Scientist: One glutamate stands out at this site, sitting on a helix with several binder side chains gathered around it. It belongs to the head-tail adaptor protein of Aurantimonas coralicida, and the binder is a nanobody.

The target sequence is MTIDFAGLLDAPAYEIFGVEAVLTPVGRLPLTLDVLNHIVEVEEAGDSGVVVPTVRPAVDLQLADLAPAGFGREDLVKAEVTFGGVRYRVLATAPTSNARELRLILIEDA

The starting nanobody is QVQLVESGGGLVQPGRSLRLSCAASGYTGIFARMAWYRQAPGKQRELVASIYTGGSTNYADSVKGRFTISRDNGKNTVYLQMNSLKPEDTAVYYCNVRRGKYWGQGTQVTVSS

Numbering runs sequentially along each chain, with no antibody scheme. How do the two meet?

Colleague: Every structure and binding effect here is a computed prediction, with no experimental measurement behind it. That glutamate, target E15, meets the binder's R33, S50, N58 and R99. CDR1 pairs backbone to backbone with target P30 and T32, CDR2 reaches the acidic D34 and D65, and CDR3 reaches E20 and D34. Each round is judged against the incumbent, the best design so far.

Scientist: Take Y52->K in CDR2. Good idea or bad idea for binding?

Colleague: Bad idea by prediction; binding drops. The binder's Y52 packs against target D34 and hydrogen-bonds to it. Lysine might seem a natural partner for an aspartate, but the variant has no reliable pose. I infer that a flexible charged chain is a poor substitute for the ring.

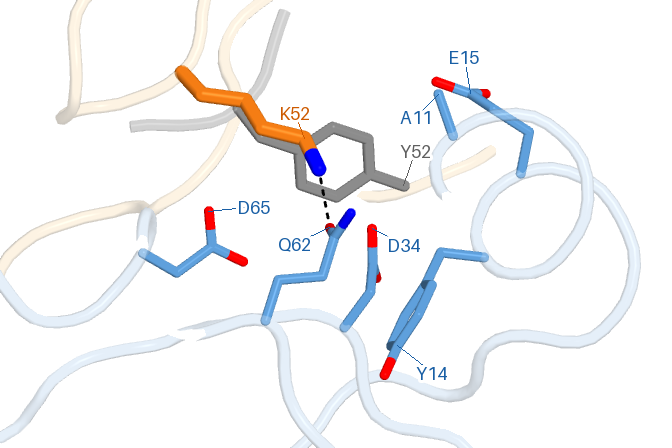
Y52->K near target E15, D34 and D65, with the old side chain gray, the new one orange and target residues blue. These views use one predicted model apiece and draw its polar contacts as dashes; a bond that most other predictions lack is treated as absent in the text.

Scientist: How does predicted affinity change with Y52->K + S56->T?

Colleague: It falls. The binder's S56, also in CDR2, rests against target G7 and hydrogen-bonds to Q62. Threonine keeps a hydroxyl, but the complex cannot be placed with confidence. Since Y52->K already loses alone, we learn only that threonine does not rescue it.

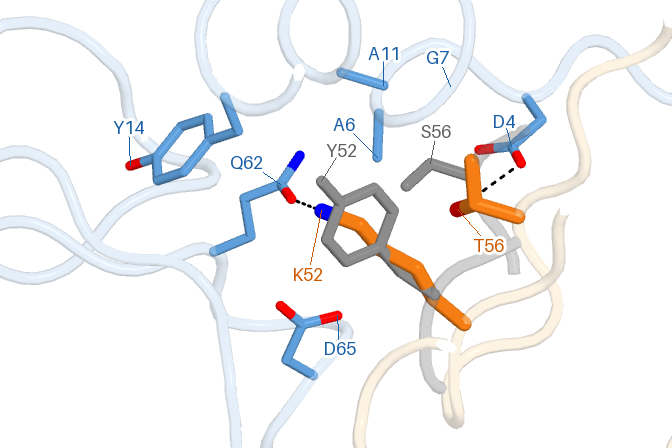
Y52->K + S56->T, with target G7, Y14, Q62 and D65.

Scientist: Does G54->R make the binder stick better?

Colleague: No, it is predicted to bind worse. In CDR2, G54 hydrogen-bonds through its backbone to target D65. The arginine variant's pose is uncertain, but a long side chain may crowd this close approach or disfavor a loop shape that glycine adopts easily.

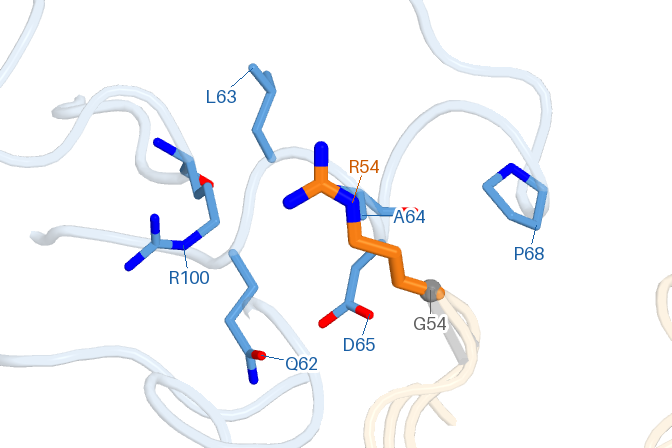
G54->R laid onto the earlier design's pose, near target A64, D65 and P68.

Scientist: How does A32->M + R99->K alter the interaction?

Colleague: The modelled interaction is diminished. A32 in CDR1 pairs with the backbone of target T32 and packs on L33. R99 in CDR3 forms salt bridges with target E15 and D34 and hydrogen-bonds to the backbone of Y14 and E15. Methionine needs more room, and lysine cannot donate as many hydrogen bonds as arginine. With no trustworthy pose and both changed together, either could be responsible.

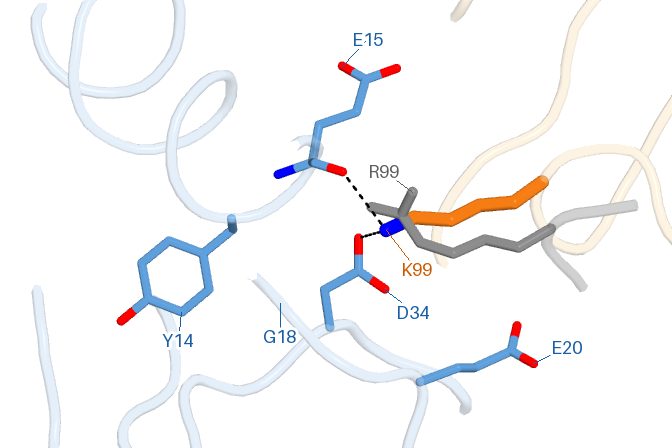
R99->K, with target Y14, E15, E20 and D34.

Scientist: Which way does N58->K shift affinity?

Colleague: Downward; computed affinity drops. The binder's N58, in CDR2, hydrogen-bonds to the backbone of target A11 and packs against A11 and E15. No dependable pose emerges with lysine. Its length or charge may fit poorly against this helix, despite the nearby glutamate.

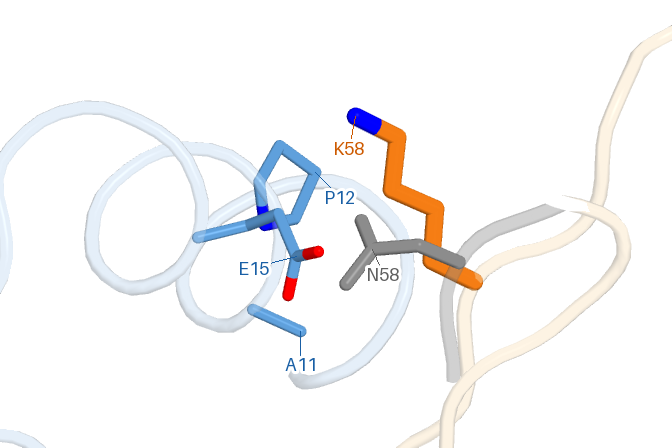
N58->K beside target A11, P12 and E15.

Scientist: Is G54->S + S56->A a good idea?

Colleague: A bad one, as predicted binding drops. Serine adds a side chain where the binder's backbone meets target D65, and alanine removes the hydroxyl that can bond to target Q62. The pose is again unreliable, and the two effects cannot be separated.

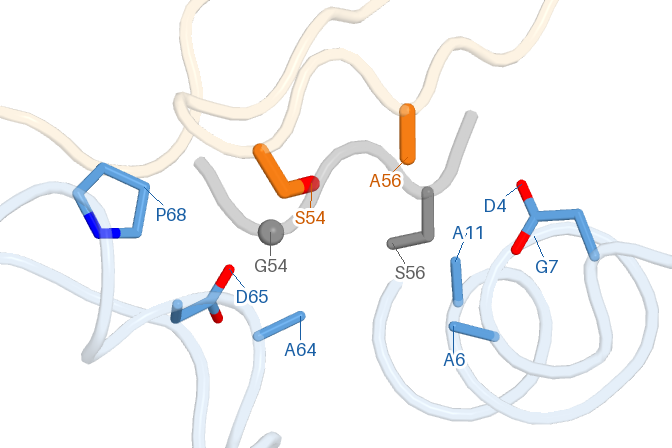
G54->S + S56->A, with target G7, A11, D65 and P68.

Scientist: Describe what S56->K does to predicted affinity.

Colleague: It falls, so the starting design remains the incumbent. The variant's placement is too uncertain to read contacts from. A short serine probably suits the space by target G7 and Q62 better than a long, charged chain.

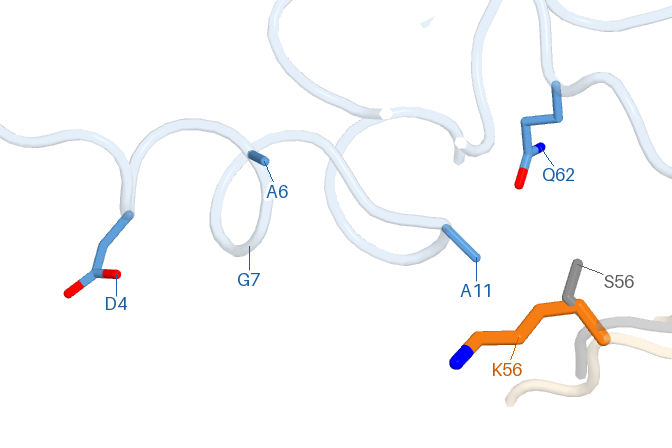
S56->K near target D4, G7 and Q62.

Scientist: Would F31->H in CDR1 help the binder hold on?

Colleague: Yes, it improves predicted binding and becomes the incumbent. Histidine packs on target T32 just as phenylalanine does, while the binder's Y27 loses its hydrogen bond to that threonine. A smaller, more polar ring may suit this spot, but the contacts do not explain the gain.

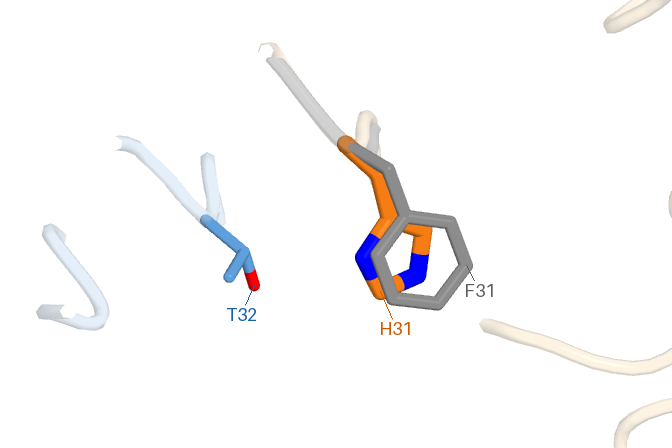
F31->H against target T32.

Scientist: What does S56->W do to the interaction?

Colleague: It weakens it in the prediction. Tryptophan keeps a hydrogen bond to target Q62 and adds packing on A11, and the binder's Y52 gains a bond to target E15. However, the binder's H31 loses its packing on target T32. The bulk may shift the whole nanobody, so new local contacts come at a cost in CDR1.

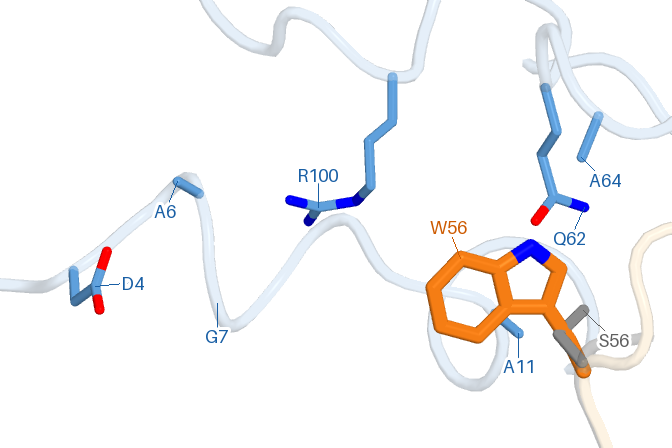
S56->W, with target G7, A11 and Q62.

Scientist: In which direction does T53->S move affinity?

Colleague: Upward; affinity is expected to rise, and this is the new incumbent. In CDR2, T53 hydrogen-bonds to the side chain and backbone of target D65 and packs on P68. Serine still makes two bonds with D65, one now through its own backbone, and keeps the packing. The binder's Y52 also gains a bond to the backbone of target E15. Shedding a methyl group may let the loop settle better.

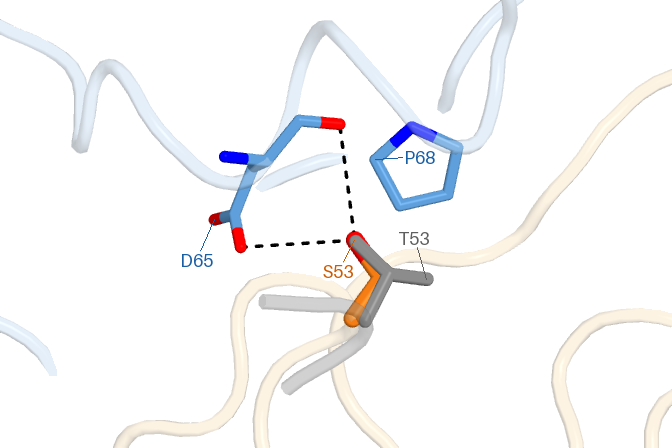
T53->S beside target D65 and P68.

Scientist: T28->M in CDR1: good or bad for binding?

Colleague: Bad; predicted binding drops sharply. The binder's T28 only grazes target P30, yet with methionine no convincing pose is found. A residue with little contact can still matter, perhaps by shaping the loop that pairs with the target's backbone.

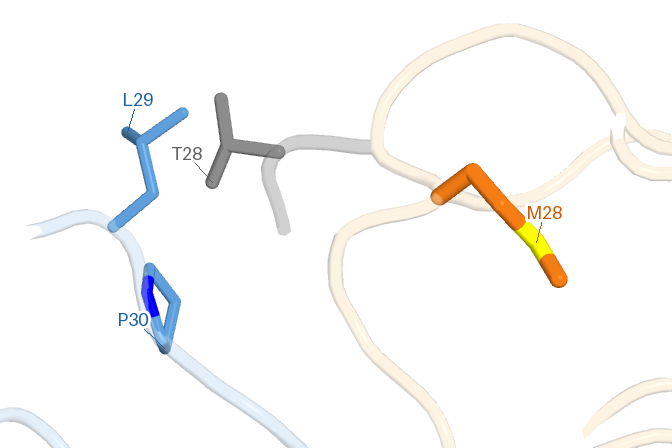
T28->M laid onto the earlier design's pose, near target L29 and P30.

Scientist: And what change in predicted affinity comes with T28->W?

Colleague: It falls steeply. Tryptophan packs on target T32, but the binder's I30 loses its backbone pairing with target P30, and its G54 loses the bond to target D65. Together with methionine, this suggests that a large side chain here upsets how the binder sits.

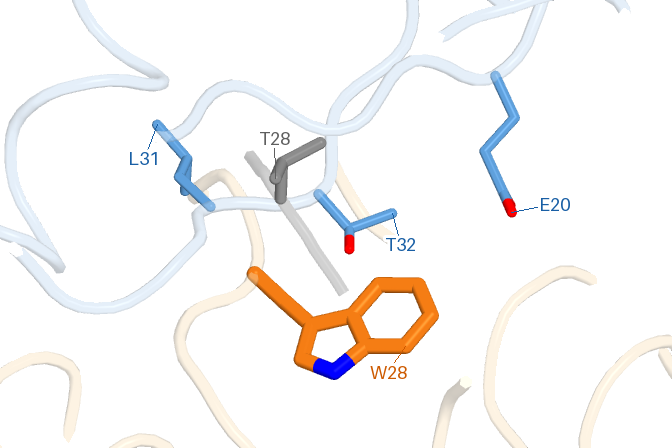
T28->W with the old binder laid onto the new pose, near target E20, L31 and T32.

Scientist: Does R98->S in CDR3 give a tighter binder?

Colleague: Yes, predicted binding improves, and it takes over as incumbent. Arginine packs on target E20 and forms a salt bridge with it, whereas serine makes a simple hydrogen bond. The binder's R99 also loses its salt bridge to target E15, and Y52 its bond to that residue's backbone. These losses do not explain a gain, though a short side chain may cost less to fix in place.

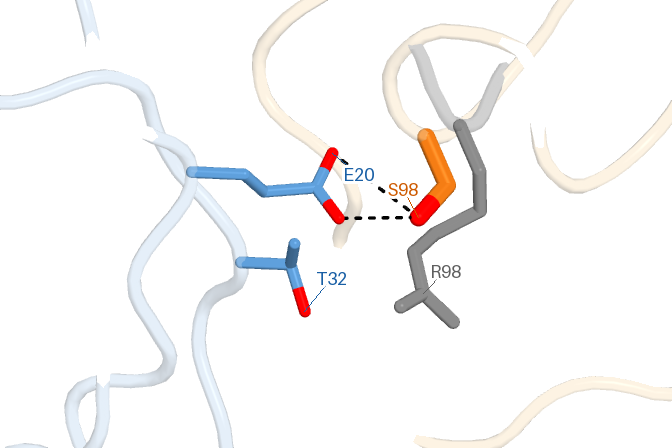
R98->S, with target E20 and T32.

Scientist: How is the interaction affected by S50->Y in CDR2?

Colleague: It is predicted to be diminished. Serine hydrogen-bonds to target E15, while tyrosine only packs against it. The binder's Y52 and R99 gain packing on target A11 and E15 respectively, but its L47 loses contact with E15, its S56 the bond to Q62, and its N58 the bond to A11. The ring seems to exchange well-placed polar contacts for bulk.

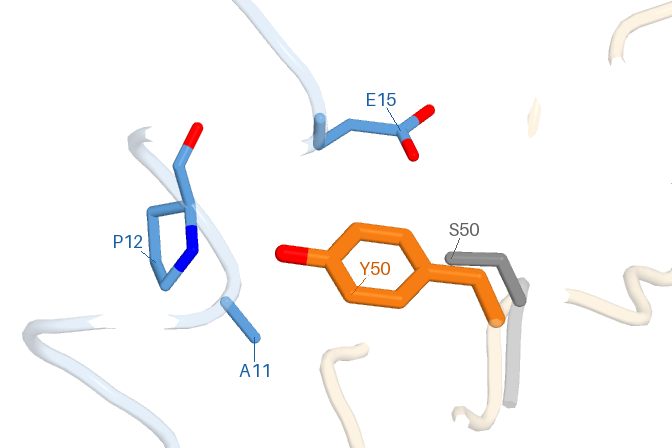
S50->Y near target A11, P12 and E15.

Scientist: Predict which way I30->Q takes affinity.

Colleague: Downward, by a large predicted margin. In CDR1, I30 pairs with the backbone of target P30 and T32 and packs on L31 and A69. Glutamine merely brushes target P30, L31 and T32, and a new bond from the binder's Y52 to target E15 does not compensate. A hydrophobic side chain probably anchors the backbone pairing.

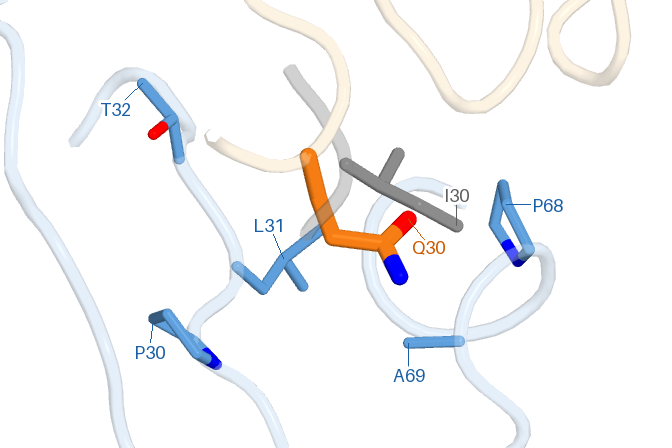
I30->Q, with target P30, L31, T32 and A69.

Scientist: Good idea or bad to try Y52->W + N58->G?

Colleague: Neither, really. Predicted binding holds steady, and the incumbent stays. Tryptophan keeps a hydrogen bond to target D34 and packs on P12, Y14 and E15. Glycine gives up the bond to target A11 and the packing on that helix. A gain may offset a loss, or both may be neutral.

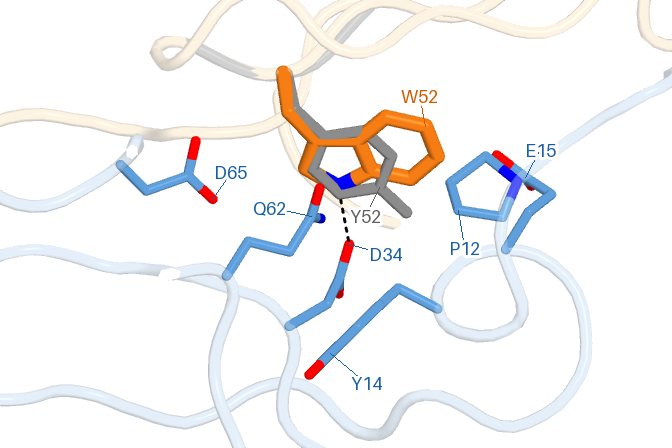
Y52->W among target P12, Y14, E15 and D34.

Scientist: What happens to predicted affinity with T28->A + I30->L?

Colleague: It rises, and both substitutions join the incumbent. Alanine, like threonine, hardly touches the target. Leucine keeps the backbone pairing with target P30 and T32 and the packing on L31 and A69, and also reaches P68. Fuller contact with that hydrophobic patch is a plausible reason, but neither substitution is tested alone.

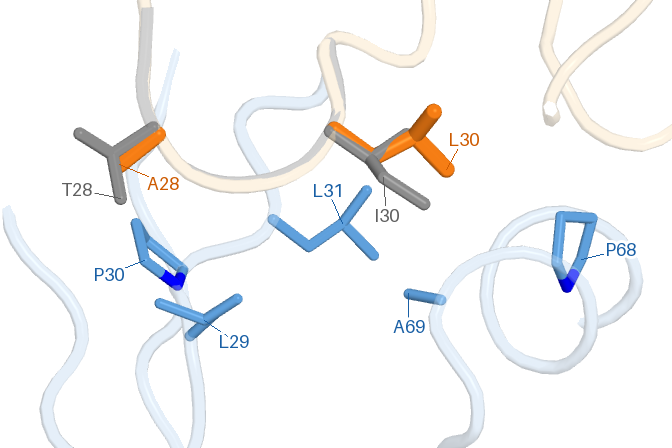
T28->A + I30->L, with target P30, L31, P68 and A69.

Scientist: Does K101->A in CDR3 make it stick better?

Colleague: No, predicted binding stays roughly where it was, and the incumbent keeps its lysine. Neither residue makes lasting contact with the target, which fits the lack of effect.

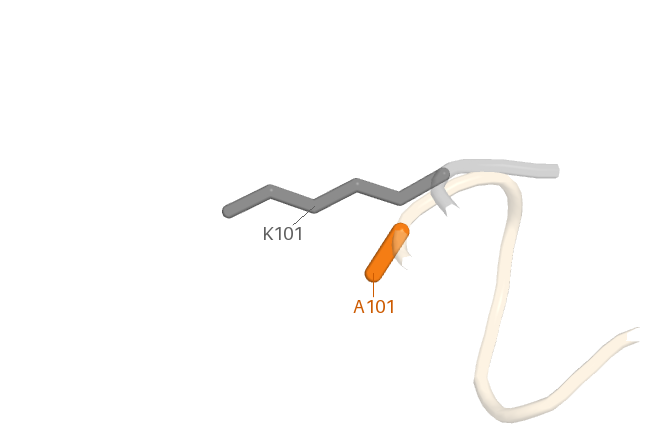
K101->A, with no target residue close enough to be drawn.

Scientist: So which design is best overall?

Colleague: The one carrying T28->A + I30->L + F31->H + T53->S + R98->S. It is predicted to bind far better than the start, with a confidently modelled interface.

Its sequence is QVQLVESGGGLVQPGRSLRLSCAASGYAGLHARMAWYRQAPGKQRELVASIYSGGSTNYADSVKGRFTISRDNGKNTVYLQMNSLKPEDTAVYYCNVSRGKYWGQGTQVTVSS

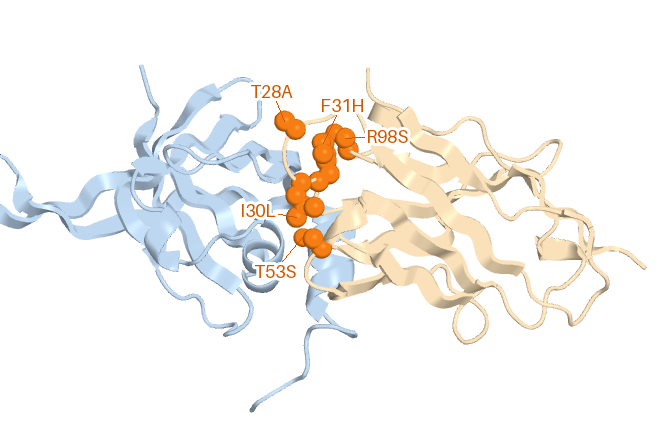
The whole final complex, with the target pale blue, the binder pale orange and side chains that differ from the start as orange spheres.

Scientist: What does this target want from a binder?

Colleague: The predictions favor a CDR1 whose residues 30 and 32 pair with the backbone of target P30 and T32. That goes with a hydrophobic residue at binder position 30, such as leucine on target L31, P68 and A69, histidine at 31, and small residues at 28 and 32.

In CDR2 they favor compact side chains: the binder's S50 for target E15, S53 and G54 for D65, and S56 for Q62. Binder position 52 suits an aromatic ring that can hydrogen-bond to target D34. The binder's R33 and R99 supply salt bridges to target E15 and D34 respectively, though neither is tested alone, while serine at 98 is preferred for target E20.

They disfavor bulk at binder positions 28, 50, 54 and 56, and polar glutamine at 30. Although the site is acidic, lysine at 52, 56 or 58 and arginine at 54 all lower predicted binding, so fit appears to count for more than added positive charge.